The target is a bacterial toxin of the RelE/ParE family, from a type II toxin-antitoxin system.

Target sequence: MTGKKKAGRSLDILWSDRAKDDLAAIGDYIAADNPRAAMQWVDKLISDIERAAAMPLAGRIVPEYADRRDIREVFRRTYRIVYRVRDEAIEVLTIFEGHRVFPEEAIDREK

Starting minibinder: EEEFDEDDLFDEDDEEEEEEEEEGGGSVEDDLRLLFKTFMKLMRRILRRARKNGPDVSESSVKTRIEILIELFLRLKRRLLRRLQ

The predicted pose of the binder on its target:
Amino acid sequence: MTGKKKAGRSLDILWSDRAKDDLAAIGDYIAADNPRAAMQWVDKLISDIERAAAMPLAGRIVPEYADRRDIREVFRRTYRIVYRVRDEAIEVLTIFEGHRVFPEEAIDREK
Amino acid sequence: EEEFDEDDLFDEDDEEEEEEEEEGGGSVEDDLRLLFKTFMKLMRRILRRARKNGPDVSESSVKTRIEILIELFLRLKRRLLRRLQ
């Protein structure tokens, strides 16, 4: 079996309800002062997630869950984008500012 | 009514124009106009990238991204309109 393109096809992206709510909250927070920046910022976060889907293991192992090598994160400035690597997808679990307490319930809801 | 300024979007656009014209006039109308302009710019770029990258771009990924941005745009529009009260 000789794959032609072999290479890194992007995994599918699954969005948890929490992660969608997190994006909306981030957009609302920024839009209080700058609605244009809110749209651009959310778009950039989504782009970061798409890059993670293309290279799932390039994200760092989340320090709060160092024993879970399937829980990874990428950063955009102070925001942490946390996802779980699955066989055919990444699952976006939460997106939050890194100085906040890690939302552990986002990880515990893996079903 | 300028229907064809689509390809003069900067290729690395988005990276430096973040603050070009973010300063409207302080009115709700100006903020709404900037929000709409930003939304349309993002949509054009998303669609352009989908055409340019062809098979490497998942249709479901593009659809989801557009849906999320539409929902955010509508939410922000509603919030701005409430300031008119």
């Amino acid at each position: 079996m000789t794959g032609k393109k072999k290479a890194g096809r992007s995994l599918d992206i699954l969005w948890s309800d929490r992660a969608k709510d997190d994006l909306a909250a981030i957009g609302d927070y920024i839009a209080a002062d700058n609605p244009r920046a809110a749209m651009q910022w959310v778009d950039k976060l989504i782009s970061d997630i798409e890059r993670a889907a293309a290279m799932p293991l390039a994200g760092r192992i989340v320090p709060e869950y160092a024993d879970r090598r399937d829980i990874r994160e990428v950063f955009r400035r102070t925001y942490r984008i946390v996802y779980r690597v699955r066989d055919e997808a990444i699952e976006v679990l939460t997106i939050f500012e890194g100085h906040r307490v890690f939302p552990e319930e986002a990880i515990d809801r893996e079903k | 009514e300028e229907e064809f300024d689509e390809d003069d979007l900067f290729d690395e656009d988005d990276e430096e124009e973040e603050e070009e014209e973010e300063e409207g006039g302080g009115s709700v109308e100006d903020d709404l106009r900037l929000l709409f302009k930003t939304f349309m710019k993002l949509m054009r770029r998303i669609l352009r990238r989908a055409r340019k990258n062809g098979p490497d771009v998942s249709e479901s990924s593009v659809k989801t991204r557009i849906e999320i941005l539409i929902e955010l745009f509508l939410r922000l529009k509603r919030r701005l309109l409430r300031r008119l009260q």

The site is mostly helical, with a strand and a loop at one edge. It combines nonpolar target residues, including Trp15, Met39, Val42 and Ile46, with the acidic Asp28, Asp43 and Glu50. The binder meets it with its third and fourth helices. All structures here are computed, and so is every verdict on whether a swap strengthens, weakens or maintains binding; nothing is measured.

## Variant 1: position 69

Changing the binder's leucine 69 to lysine gives a predicted loss against the starting design. Leu69, on helix 4, rests against the target's Met39, Asp43 and Ile46. With lysine, no reliable bound arrangement emerges, perhaps because a charge is costly among these largely nonpolar neighbors.

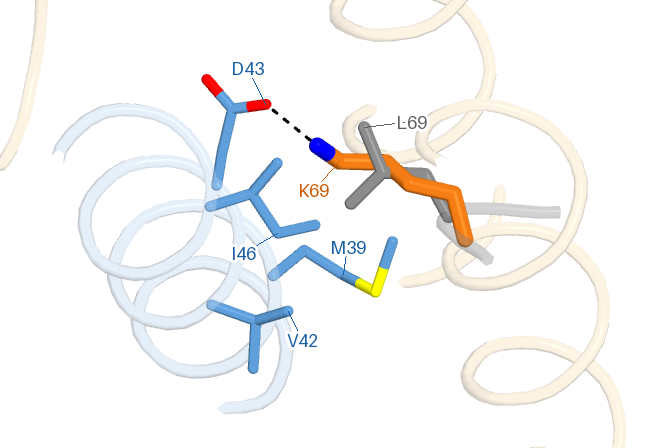
Leucine 69 to lysine near Met39, Val42, Asp43 and Ile46, with the old side chain gray, the new one orange and target residues blue. Dashes in these pictures mark polar contacts in a single prediction; the description keeps to bonds found in a majority of the models.

## Variant 2: position 56

Swapping aspartate 56 to isoleucine brings a predicted gain and becomes the current lead. Asp56, on helix 3, only grazes the target's Arg9. The binder now shifts, and Ile56 hydrogen-bonds to the target's Ser10. That bond uses the backbone, so the side chain probably helps indirectly, by favoring a suitable local shape.

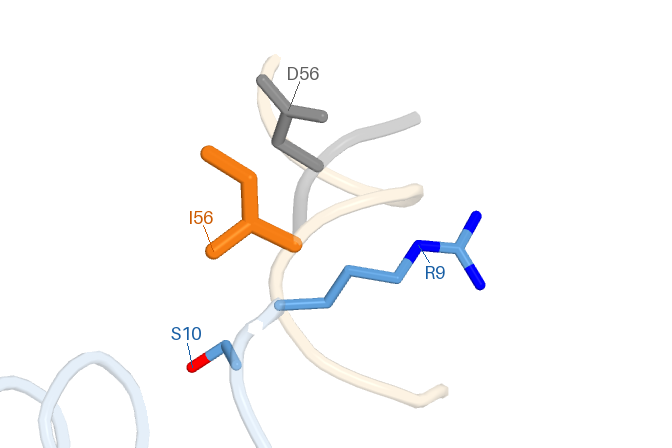
Aspartate 56 to isoleucine beside the target's Arg9 and Ser10.

## Variant 3: position 65

A predicted loss follows from arginine 65 to tyrosine. Arg65, on helix 4, forms salt bridges with the target's Asp43 and Glu50 and a hydrogen bond with Ser47. Tyrosine instead lies against the target's Ile13, Trp15 and Ile46. The binder moves, and its Lys41 and Arg45 pick up Asp43 and Ser47, but its Leu35, Thr38 and Phe39 lose packing. The new contacts apparently fail to compensate.

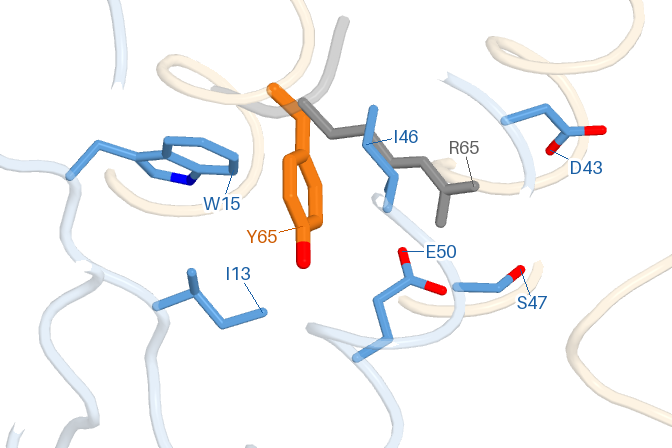
Arginine 65 to tyrosine among the target's Ile13, Trp15, Asp43, Ile46, Ser47 and Glu50.

## Variant 4: position 18

Glutamate 18 to alanine leaves predicted binding about level, and the lead stands. Neither side chain at this helix 2 position makes lasting contact with the target.

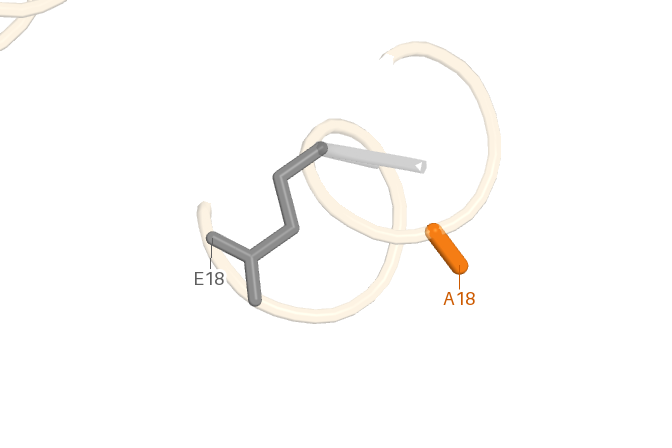
Glutamate 18 to alanine, with the old binder overlaid on the new pose and no target residue close enough to draw.

## Variant 5: position 65

With arginine 65 to histidine, the result is a predicted loss. In a shifted pose, histidine lies against the target's Trp15 and makes none of arginine's polar links to Asp43, Ser47 and Glu50. The binder's Arg79 also loses its hydrogen bond to the target's Asp28 backbone. Leaving those partners unengaged in this pose may be the cost.

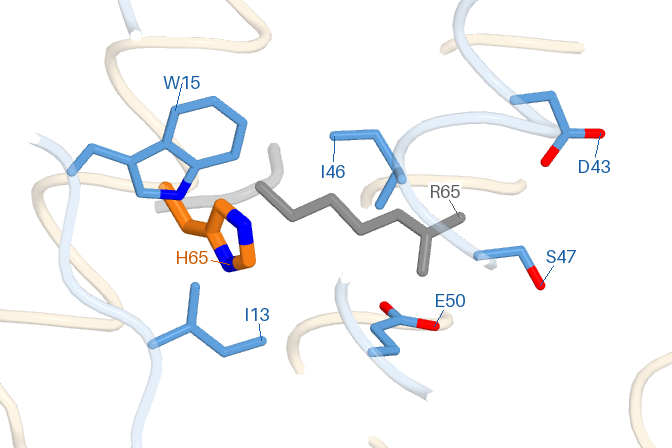
Arginine 65 to histidine near the target's Trp15, Asp43, Ser47 and Glu50.

## Variant 6: position 39

Replacing the binder's phenylalanine 39 with serine produces a predicted loss. The ring, on helix 3, presses against the target's Met39, and without it the binder cannot be placed with confidence. Small, polar serine presumably leaves that methionine poorly covered, and may weaken the binder's own core.

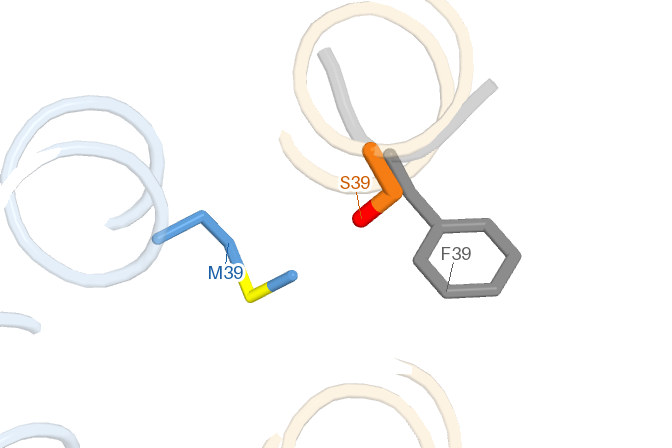
Phenylalanine 39 to serine next to the target's Met39.

## Variant 7: position 22

Glutamate 22 to glutamine is predicted to be roughly neutral and is not kept. Both forms of this loop residue merely brush the target's Arg36, so the charge seems to contribute little.

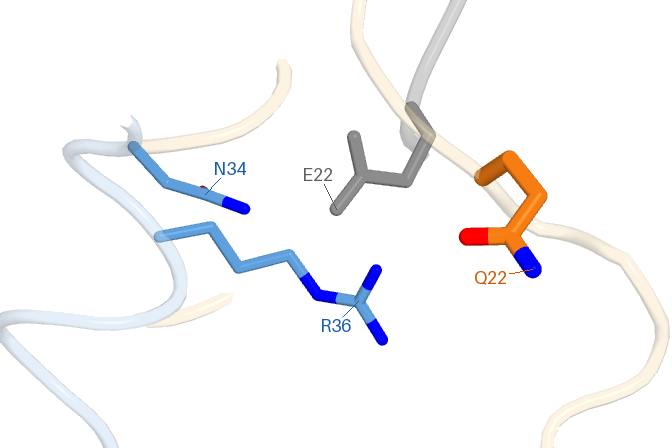
Glutamate 22 to glutamine near the target's Asn34 and Arg36.

## Variant 8: position 79

The swap of arginine 79 to histidine registers a predicted loss. From helix 4, arginine hydrogen-bonds to the backbone of the target's Asp28, whereas histidine simply leans on Ala32. The shorter side chain probably cannot reach the old partner.

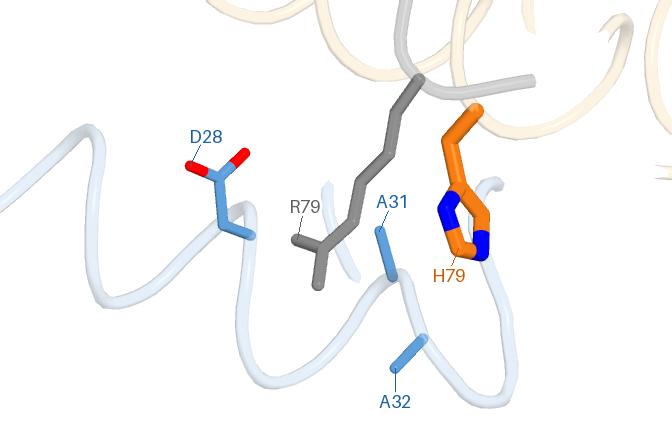
Arginine 79 to histidine beside the target's Asp28, Ala31 and Ala32.

## Variant 9: position 31

Aspartate 31 to glutamate yields a predicted gain and joins Ile56 in the current lead. Neither residue, on helix 3, holds a steady contact with the target. As the pose adjusts, the binder's Thr38 gains packing on the target's Met39 while its Leu76 loses it. The contacts do not explain the gain, though glutamate's greater preference for helices could play a part.

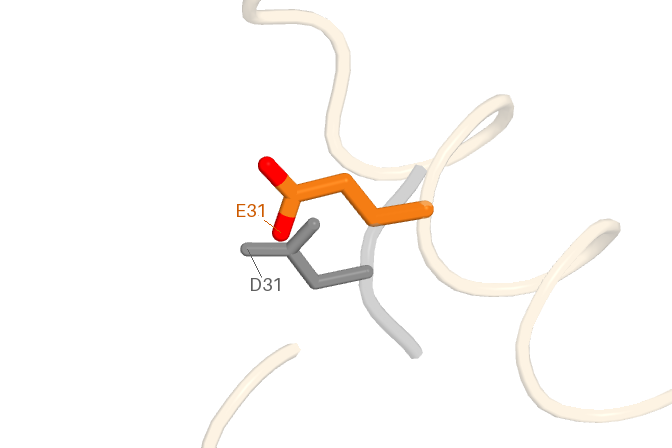
Aspartate 31 to glutamate, with no target residue close enough to draw.

## Variant 10: position 23

Predicted binding hardly changes with glutamate 23 to arginine, so the lead stays. This loop glutamate only skims the target's Arg36, and arginine finds no stable partner. Even a charge reversal seems tolerable this far out.

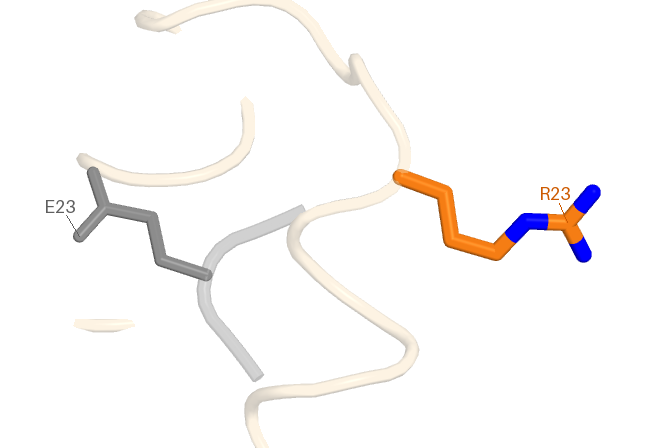
Glutamate 23 to arginine, with the old binder overlaid on the new pose and no target residue near enough to show.

## Variant 11: position 72

Leucine 72 to isoleucine causes a large predicted loss. Leu72, on helix 4, fits against the target's Gly27, Met39 and Val42. Isoleucine keeps Val42 but trades the others for Ala24, and the binder shifts. The two side chains are the same size, so shape is the likely cause: isoleucine branches nearer the backbone and may fit poorly beside the target's glycine.

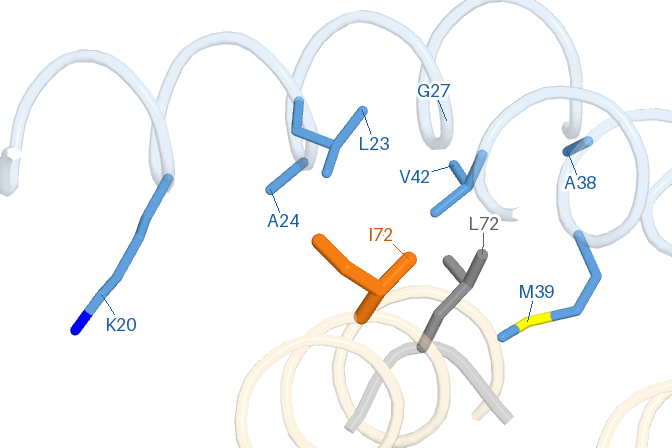
Leucine 72 to isoleucine among the target's Ala24, Gly27, Met39 and Val42.

## Variant 12: position 73

Going from phenylalanine 73 to methionine means a predicted loss. Both side chains on helix 4 touch the target's Met39, so the contacts alone do not account for it. A broad, rigid ring may cover that residue better than a flexible chain.

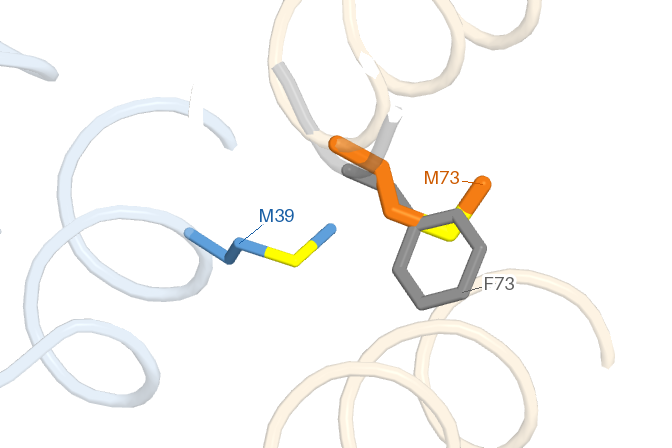
Phenylalanine 73 to methionine against the target's Met39.

## Variant 13: position 73

For phenylalanine 73 to serine, the predicted loss is large. Serine scarcely reaches the target's Met39, and farther away the binder's Ile56 loses its bond to the target's Ser10. The order of phenylalanine, methionine, then serine suggests that nonpolar bulk matters here.

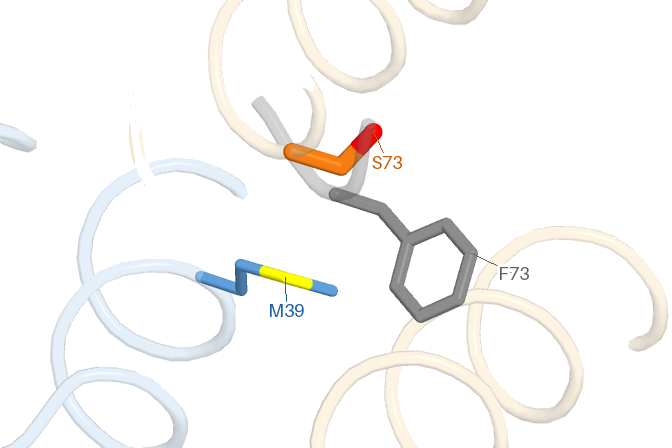
Phenylalanine 73 to serine beside the target's Met39.

## Variant 14: position 57

Valine 57 to glycine comes out as a predicted loss. This loop valine lightly touches the target's Ser10 and Glu50, and glycine only grazes Asp12. The pose changes, and the neighboring Ile56 loses its backbone bond to Ser10. Glycine's flexibility may loosen the segment that presents this bond.

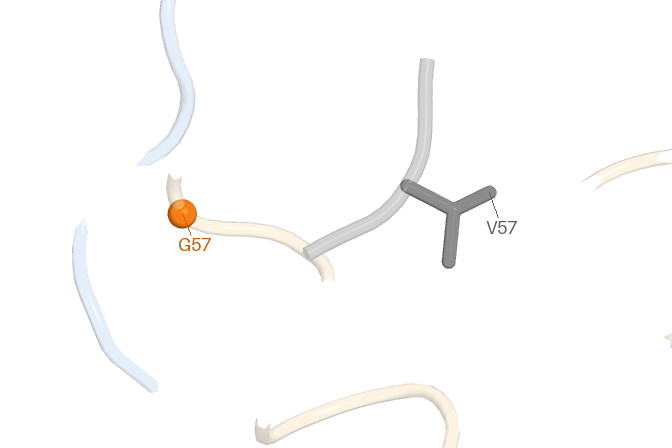
Valine 57 to glycine, with the old binder overlaid on the new pose and no target residue within drawing range.

## Variant 15: position 76

Leucine 76 to phenylalanine makes little predicted difference and is not adopted. Leu76, on helix 4, sits on the target's Ala31 and Pro35, while the ring spreads over Gly27, Ala31, Ala38 and Met39. The binder's Leu34, Arg65 and Ile68 give up contacts as its Leu69 and Leu72 add some, so the changes may cancel.

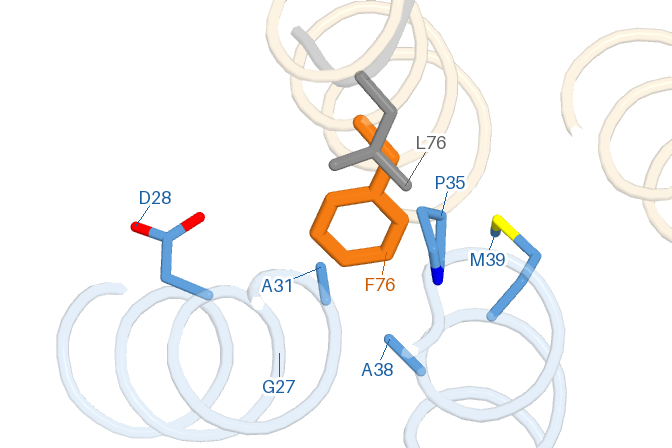
Leucine 76 to phenylalanine among the target's Gly27, Ala31, Pro35, Ala38 and Met39.

## Variant 16: position 65

A large predicted loss accompanies arginine 65 to asparagine. Asparagine touches the target's Ile46 and hydrogen-bonds to Glu50, but lacks arginine's links to Asp43 and Ser47. The binder's Arg49 takes over the salt bridges in a shifted pose, while its Thr38 and Ile68 lose packing. Satisfying the acids from elsewhere seems to come at the expense of fit.

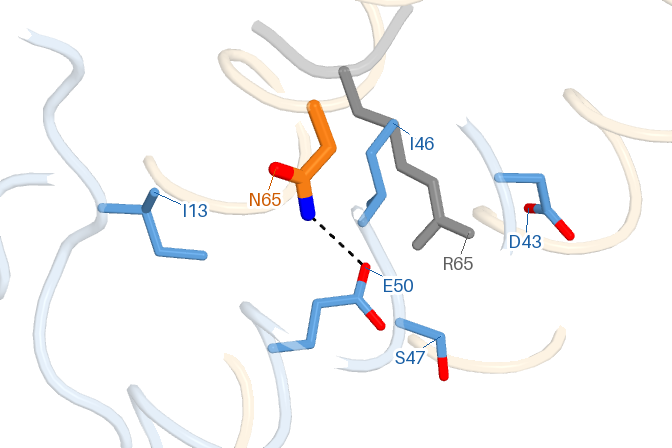
Arginine 65 to asparagine near the target's Asp43, Ile46, Ser47 and Glu50.

## Variant 17: position 4

Phenylalanine 4 to glutamate is a predicted tie, leaving the lead in place. The pose moves, but this loop position near the binder's N-terminus has no persistent target contact with either residue.

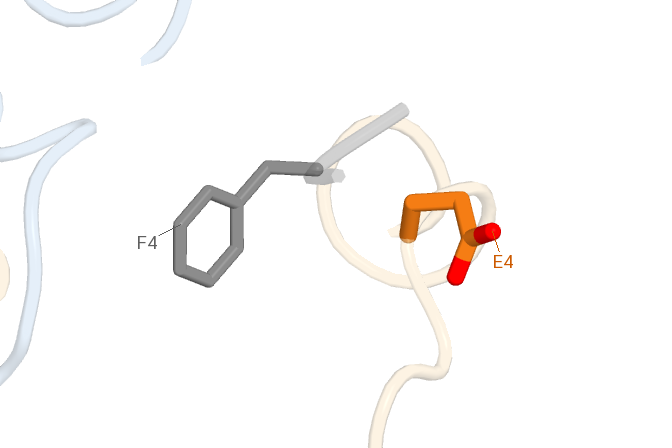
Phenylalanine 4 to glutamate, with the old binder overlaid on the new pose and no target residue close enough to appear.

## Variant 18: position 69

Turning leucine 69 to phenylalanine leads to a large predicted loss. In the current lead, leucine contacts the target's Val42 and Asp43, and the ring adds Met39 and Ile46. Yet the binder is displaced, losing the hydrogen bonds from its Ile56 to Ser10 and from its Arg65 to the Asp43 backbone. The ring is probably too bulky. Together with lysine, this points to a space suited to a medium-sized nonpolar residue.

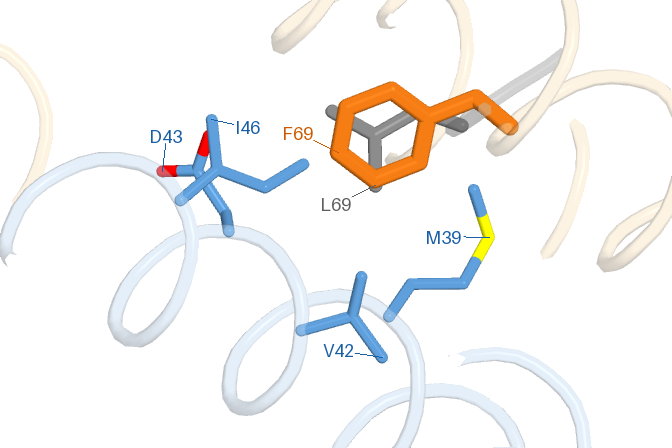
Leucine 69 to phenylalanine among the target's Met39, Val42, Asp43 and Ile46.

## Variant 19: position 65

Arginine 65 to histidine, now on the lead carrying Glu31, gives a predicted gain and is kept. Histidine hydrogen-bonds to the target's Asp43 and Glu50 and lies against Ile46, replacing arginine's salt bridges and giving up Ser47. In variant 5, which differs only in having Asp31, it lay against Trp15 instead. The compact ring seems to help when the pose lets it span both acids, though how position 31 influences this is unclear.

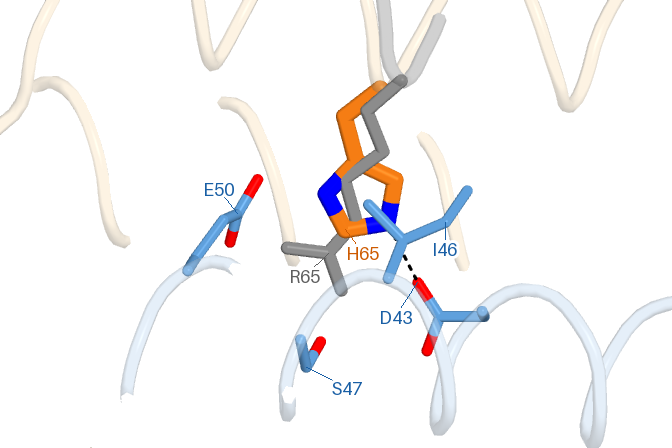
Arginine 65 to histidine among the target's Asp43, Ile46, Ser47 and Glu50.

## What the target wants

The best design combines aspartate 56 to isoleucine, aspartate 31 to glutamate and arginine 65 to histidine. It shows a large predicted gain over the start, with a confidently modelled interface.

Final sequence: EEEFDEDDLFDEDDEEEEEEEEEGGGSVEDELRLLFKTFMKLMRRILRRARKNGPIVSESSVKTHIEILIELFLRLKRRLLRRLQ

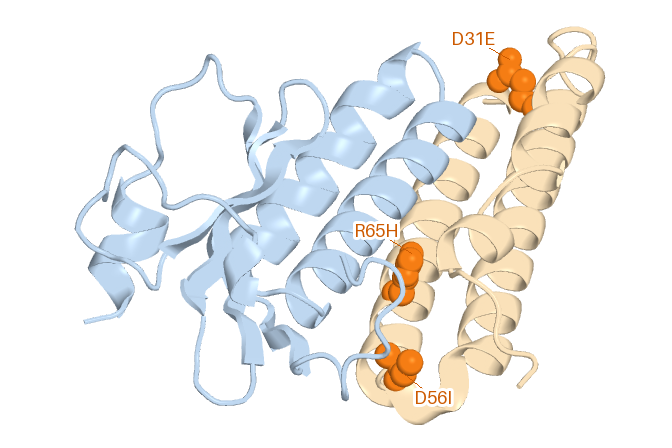
The final complex, with the target pale blue, the binder pale orange and side chains that differ from the start as orange spheres.

The predictions favor a closely fitted nonpolar surface around the target's Met39 and Val42. On the binder, that means phenylalanine at 39 and 73 and leucine at 69 and 72, while 76 accepts leucine or phenylalanine. The binder's Leu35, Leu42 and Ile68 also line the interface but are untested.

Around this core, the predictions favor a side chain at binder position 65 that engages both Asp43 and Glu50 of the target: arginine, or better, histidine when Glu31 is present. They also favor Arg79 reaching toward the target's Asp28, and Ile56 with Val57, which appear to support the backbone bond to the target's Ser10.

The swaps to avoid, by these predictions, are lysine or phenylalanine at 69, isoleucine at 72, serine at 39 or 73, methionine at 73, glycine at 57, tyrosine or asparagine at 65, and histidine at 79. Those tried at binder positions 4, 18, 22 and 23 matter little. Added contacts alone do not promise a predicted gain, especially when they displace the rest of the interface.